Minibinder edits against mitochondrial monothiol glutaredoxin-5

The target is mitochondrial monothiol glutaredoxin-5, with the sequence: MSFLRATSQTLRSSGATGALRQCALQRPVQFHTSATRLALSNDARQKIQKAVESNPLVVFMKGTPEMPMCGFSRTVIQILDVQGVDRKNVKTYNCLDDQELREGIKEFSSWPTIPQVYVQGEFTGGCDIMLSMHQSGELEKLLQDAKVLGPDPATHAA

The starting design is a 79-residue minibinder: MDLLEKFFLVIYQVKNEEDKRLIARFQSPEVKRRMRKMIKGKSDEETRQYILNIFKNFIDDYDSPELKEVYEELKEVLQ

Predicted structure:
Amino acid sequence: MSFLRATSQTLRSSGATGALRQCALQRPVQFHTSATRLALSNDARQKIQKAVESNPLVVFMKGTPEMPMCGFSRTVIQILDVQGVDRKNVKTYNCLDDQELREGIKEFSSWPTIPQVYVQGEFTGGCDIMLSMHQSGELEKLLQDAKVLGPDPATHAA
Amino acid sequence: MDLLEKFFLVIYQVKNEEDKRLIARFQSPEVKRRMRKMIKGKSDEETRQYILNIFKNFIDDYDSPELKEVYEELKEVLQ
Repeated sequence: MSFLRATSQTLRSSGATGALRQCALQRPVQFHTSATRLALSNDARQKIQKAVESNPLVVFMKGTPEMPMCGFSRTVIQILDVQGVDRKNVKTYNCLDDQELREGIKEFSSWPTIPQVYVQGEFTGGCDIMLSMHQSGELEKLLQDAKVLGPDPATHAA
Repeated sequence: MDLLEKFFLVIYQVKNEEDKRLIARFQSPEVKRRMRKMIKGKSDEETRQYILNIFKNFIDDYDSPELKEVYEELKEVLQ
């Protein structure tokens, strides 16, 4: 853990600048954090798989539902609220707290951005797909089939 | 010719090797198909906004000067 965050100070890179001999010198790139980005390990993949399967609706987002940290994450939460999703059927993960999760979930889904929404273990999409499905009515059907909506009257009654 | 094809052509020109690996996530067949589905029926301005919003969201996770330049180029190319 600590190895990734703590070390990036690194590297004022004073290294040999362009000196040339360089092909071989080549390995000076020694663990630039980005250069050592790892593929998703089997352990991490299984943890994400269990997470998306353990709840009917799972959202990976920036921030929390009470304090989204980007507009796309806020939009996803707002769509779910408008749809009347029962919060006890929703699990959220704050990717700002876990860099390995933030990059790992993109590898897991093959989708390059956050937020990401999973319904019954299947990747549904990010903010734009959720908005489109919301407007077309497809999202309501998906959420009904997944049984994550609350009672309509209960969520409306003041 | 369409705006989505222009988007992919622009990001294909990225030269930085780390950025190429990041951009490869956009060029998967699944991402391309989903983005094409999303723009069906949208006006050109709606499609432009969609593409710009998605790419901005993507690059905000990284600190890359070249990707920021690509974003500015996209704002002009997709007009």

All structures and binding changes described here come from computational prediction, and none is measured.

In trial 1, the binder edit D61E is predicted to compromise affinity for the target. In the starting design, which is the first template, D61 on helix 4 forms salt bridges with target K62 and K106 and lies near the like-charged target E103. The variant cannot be placed reliably on the target. Glutamate keeps the charge but is longer, so the site probably depends on exactly where that charge sits. The template keeps D61.

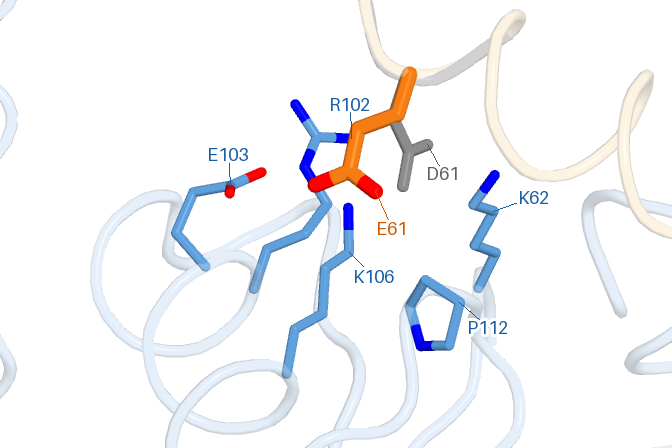
D61E near target K62, R102, E103, K106 and P112, with the old side chain gray, the new one orange and target residues blue. The close-ups each come from a single predicted structure, whose polar contacts are dashed; the description keeps to bonds found in a majority of the models.

Trial 2 combines F26Y and Y50F, and next to the template the variant is predicted to bind worse. Binder position 26, on helix 2, still rests on target P112, and position 50, on helix 4, still meets target D128. The binder shifts, bringing its V31 against target S110 and its M38 against target W111. One ring gains a hydroxyl and the other loses one, but the contacts do not explain the decline. Neither edit is kept.

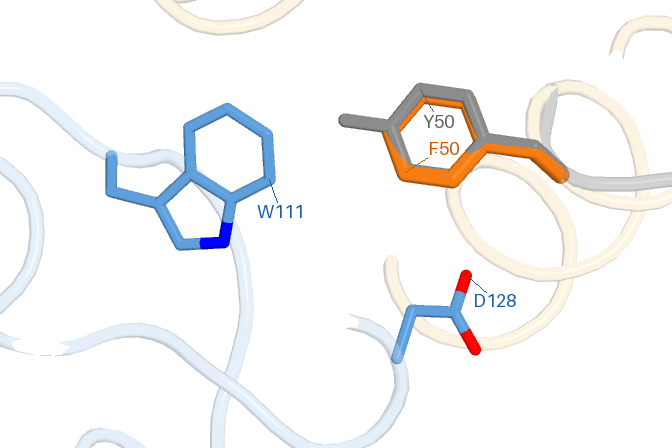
Y50F beside target W111 and D128.

For D61N in trial 3, the computed binding verdict is strongly unfavorable. Asparagine is about the size of aspartate but lacks the charge that pairs with target K62 and K106, and no dependable bound arrangement emerges. Together with the milder loss from D61E, this suggests that the position needs both a negative charge and a short reach. D61 stays.

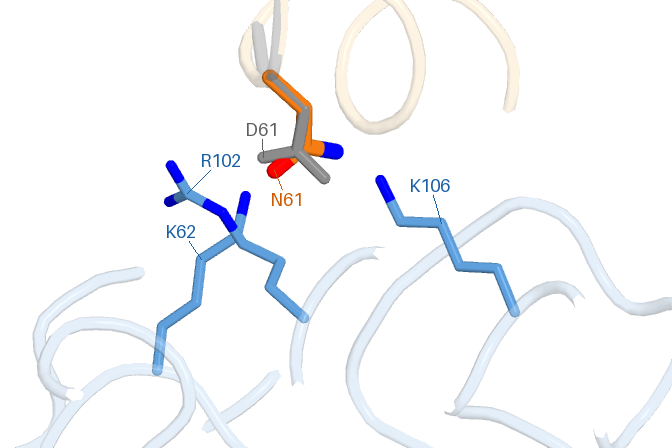
D61N with target K62, R102 and K106.

Trial 4 tests F58L, and the prediction is a large loss of binding. Binder F58, on helix 4, lies against P112 in a target loop, while the leucine variant's placement is uncertain. Aromatic faces pair well with proline rings, and a smaller aliphatic side chain may be a poor substitute even though it is hydrophobic. The edit is dropped.

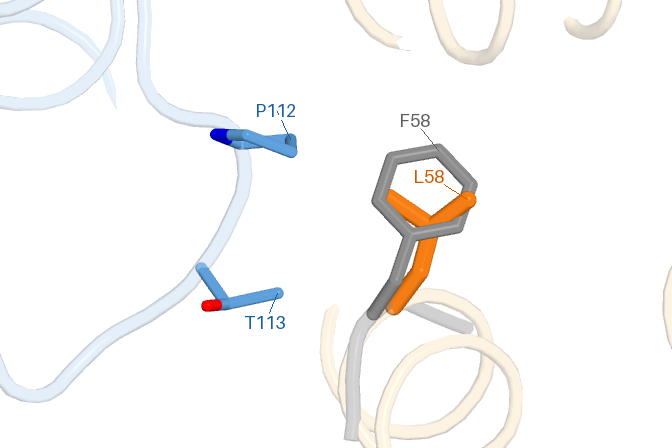
F58L next to target P112 and T113.

The trial 5 variant, with R34M and N57I, is modelled to engage the target less strongly than the template does. Binder R34, on helix 3, lies against target W111 and F123. Binder N57, on helix 4, touches target F72 and T113 and hydrogen-bonds to the backbone of target I114. The variant's contacts cannot be assigned with confidence. An isoleucine side chain cannot make that hydrogen bond, which may contribute, but the edits are not separated and both are discarded.

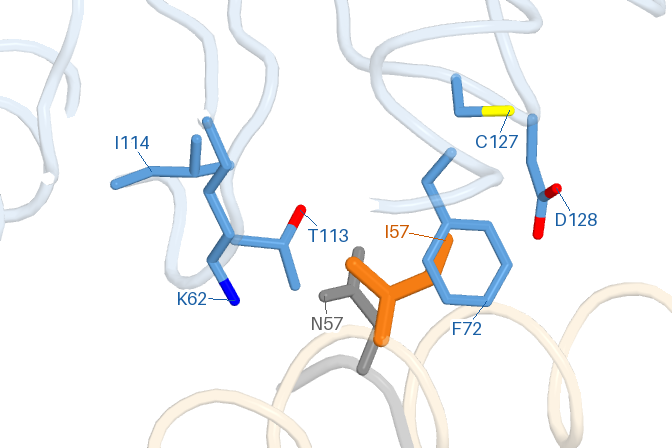
N57I among target K62, F72, T113, I114, C127 and D128.

In trial 6, E18D with Y62A appears highly detrimental to predicted binding. Binder E18, on helix 2, has no lasting contact with the target, whereas Y62, in the loop after helix 4, leans on target E103 and hydrogen-bonds to it and to target K106. The variant has no well-defined binding mode. Removing the tyrosine's ring and hydroxyl is the likelier cause, although E18D cannot be excluded. The template is unchanged.

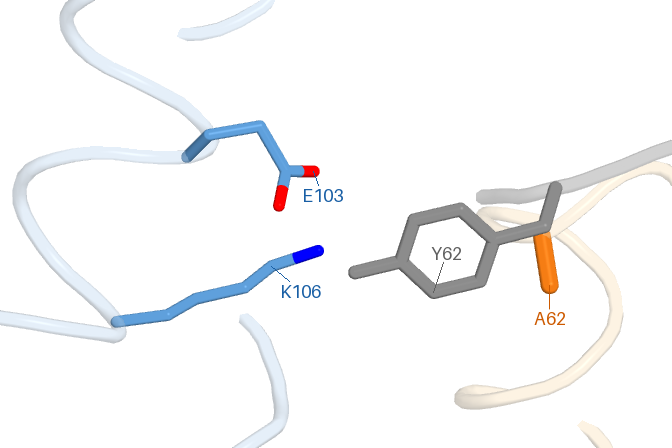
Y62A beside target E103 and K106.

The V31K edit of trial 7 sharply reduces predicted affinity. Binder V31, on helix 3, sits against target W111, and with lysine there the model cannot settle on a complex. A long, charged side chain is probably hard to accommodate where a compact nonpolar one meets the tryptophan. V31 is retained.

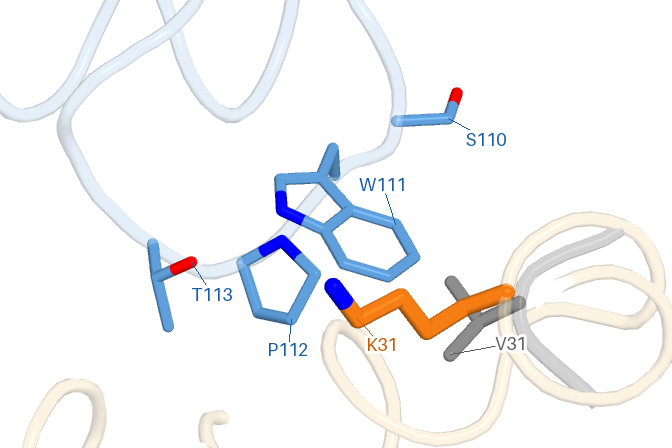
V31K by target S110, W111, P112 and T113.

Trial 8 pairs F26E with Y62F, and compared with the template the variant is expected to bind far worse. F26E puts a charge in place of the ring that covers target P112. Y62F keeps its ring but removes the hydroxyl available for hydrogen bonds to target E103 and K106. No trustworthy placement results, and either change could be responsible. Neither goes forward.

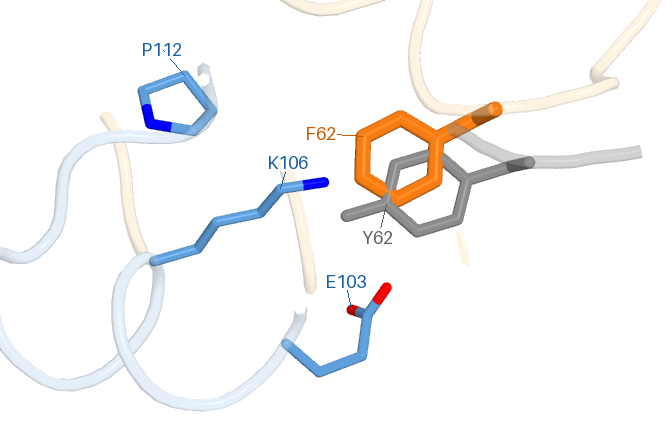
Y62F with target E103, K106 and P112.

For R25Q in trial 9, the predicted binding verdict is favorable. Binder R25, on helix 2, forms salt bridges with target E103 and E107 and touches target P112, but it also presses against the positive target K106. Q25 keeps only the proline contact. Relief from repulsion near the lysine plausibly outweighs the lost salt bridges, so a neutral residue may suit this patch of mixed charge. R25Q enters the template.

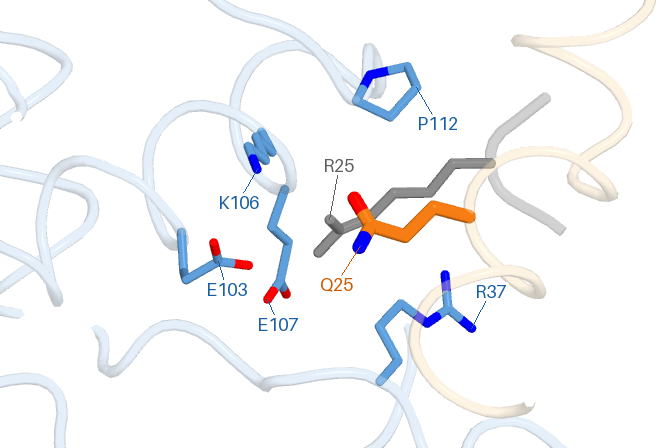
R25Q among target R37, E103, K106, E107 and P112.

Trial 10 tests S28N, and the prediction is a large gain in binding. Binder S28, in the loop between helices 2 and 3, makes no consistent contact, and N28 only grazes target S110. Nearby, however, binder R34 gains a hydrogen bond to the backbone of target S110. The direct contact seems too small to explain the gain, so asparagine may act by shaping the loop and positioning helix 3. The template now carries R25Q and S28N.

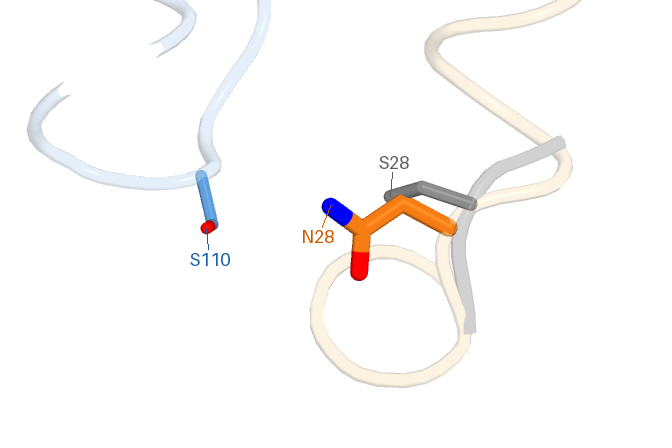
S28N near target S110.

The V31E variant in trial 11 is computed to engage the target much less strongly than the template does. Binder V31 now touches target P112 as well as W111, while the glutamate variant finds no reliable seat. With both lysine and glutamate faring badly, the trouble is probably a longer, charged side chain on a nonpolar patch, whatever its sign. The template keeps valine.

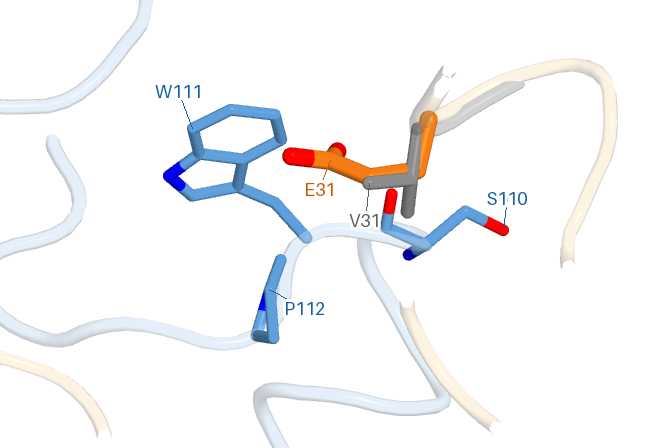
V31E beside target S110, W111 and P112.

In trial 12, R34Q appears detrimental to modelled binding. Binder R34 hydrogen-bonds to the backbone of target S109 and S110 and lies against target W111 and F123. Q34 retains only the tryptophan contact. Glutamine likely lacks the reach and the broad hydrogen-bonding tip that let arginine serve the backbone and the aromatic rings at once. R34 stays.

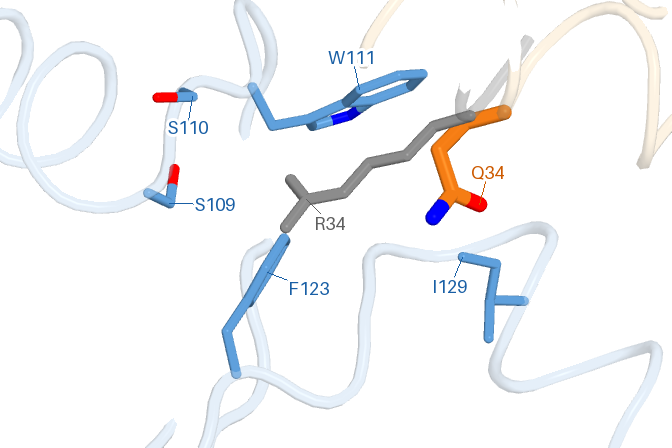
R34Q with target S109, S110, W111, F123 and I129.

Trial 13 introduces Q27K and M38F, which together boost predicted affinity. Binder position 27, on helix 2, has no stable target contact before or after. On helix 3, binder F38 meets target D128 and I129 just as M38 does, although the binder's placement shifts. A rigid ring may fit this target helix better than a flexible chain, but this trial alone cannot divide the credit. Both edits join the template.

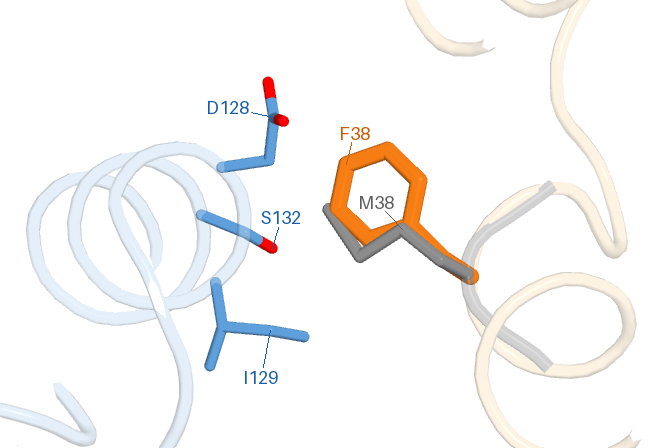
M38F by target D128, I129 and S132.

Trial 14 makes F26E alone, and next to the template this variant is predicted to bind far worse. The binder loses the ring that rests on target P112, and its position on the target becomes uncertain. The edit is therefore damaging here without the Y62F that accompanies it in trial 8, presumably because a carboxylate is a poor partner for the nonpolar proline ring. F26 remains.

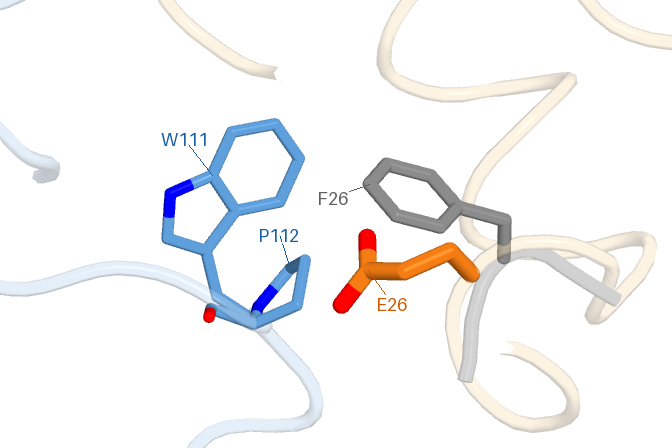
F26E next to target W111 and P112.

For F38M in trial 15, the modelled binding verdict is unfavorable. The binder shifts, and its restored methionine touches target S132 in addition to D128 and I129, so the wider set of contacts brings no advantage. Because binder K27 is still present, this trial isolates a benefit from phenylalanine, perhaps through its shape or rigidity. The template keeps F38.

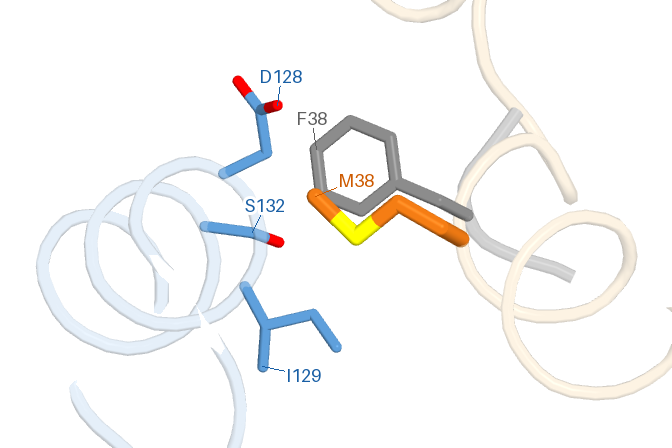
F38M with target D128, I129 and S132.

Trial 16 tests F38I with D60V, and the prediction is a large loss of binding. Binder I38 still meets target D128 and I129. On helix 4, binder D60 only brushes target K62 and R102, and V60 brushes just the lysine. The binder moves, and its E30 loses contact with target S110. Losing the ring or losing a negative charge near basic residues could each matter, and the trial does not distinguish them. Both edits are dropped.

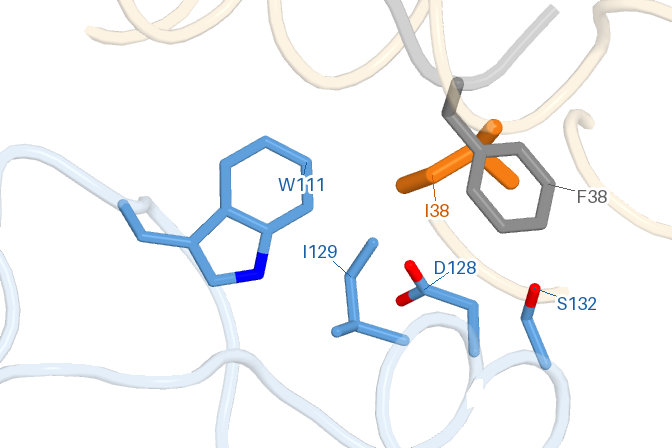
F38I among target W111, D128, I129 and S132.

The N16Y variant in trial 17 is predicted to engage the target about as strongly as the template does. Neither residue at this binder loop position holds a persistent target contact. As the binder shifts, its N28 gains a hydrogen bond to target S110 and its N53 loses contact with target F72, changes that may offset each other. The edit is not adopted.

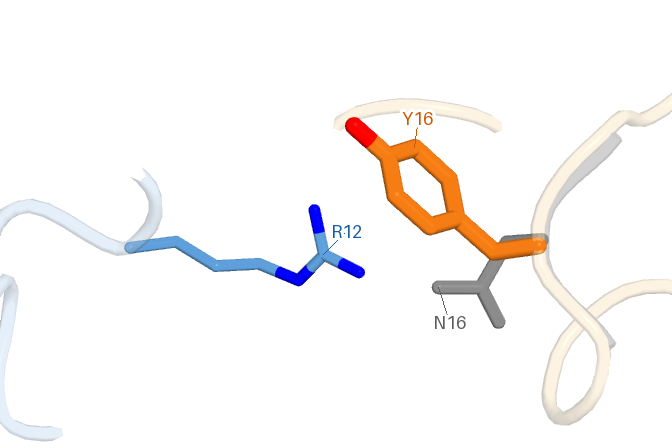
N16Y shown with target R12.

The best design is the template from trial 13, which carries R25Q, Q27K, S28N and M38F and is predicted to bind far better than the starting design. Its sequence is: MDLLEKFFLVIYQVKNEEDKRLIAQFKNPEVKRRMRKFIKGKSDEETRQYILNIFKNFIDDYDSPELKEVYEELKEVLQ

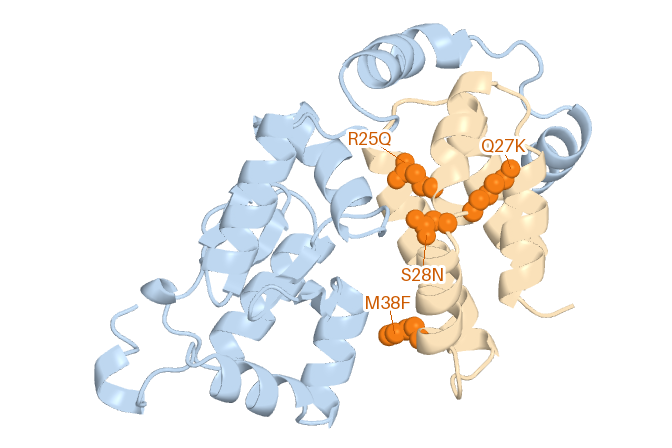
The final complex, with the target pale blue, the binder pale orange and the side chains changed by R25Q, Q27K, S28N and M38F as orange spheres.

The predictions favor a binder that covers target W111 and P112 with nonpolar side chains: aromatic F26 and F58 on the proline, and compact V31 against both. Binder M35 and I54 also touch the tryptophan but are untested. Arginine is preferred to glutamine at binder position 34, where it reaches the backbone of target S109 and S110, and phenylalanine to methionine at position 38, against target D128 and I129. Asparagine at binder loop position 28 helps greatly, probably indirectly, while binder K27 has no demonstrated benefit of its own.

Around target K62, R102, E103 and K106, the predictions favor a short, acidic D61 on the binder and neutral glutamine over arginine at position 25. Binder Y50, N57, D60 and Y62 seem worth keeping, though the evidence comes only from paired edits. The binder changes to avoid are a charge at position 31, an acid at 26, loss of the ring at 38 or 58, and a longer or uncharged side chain at 61.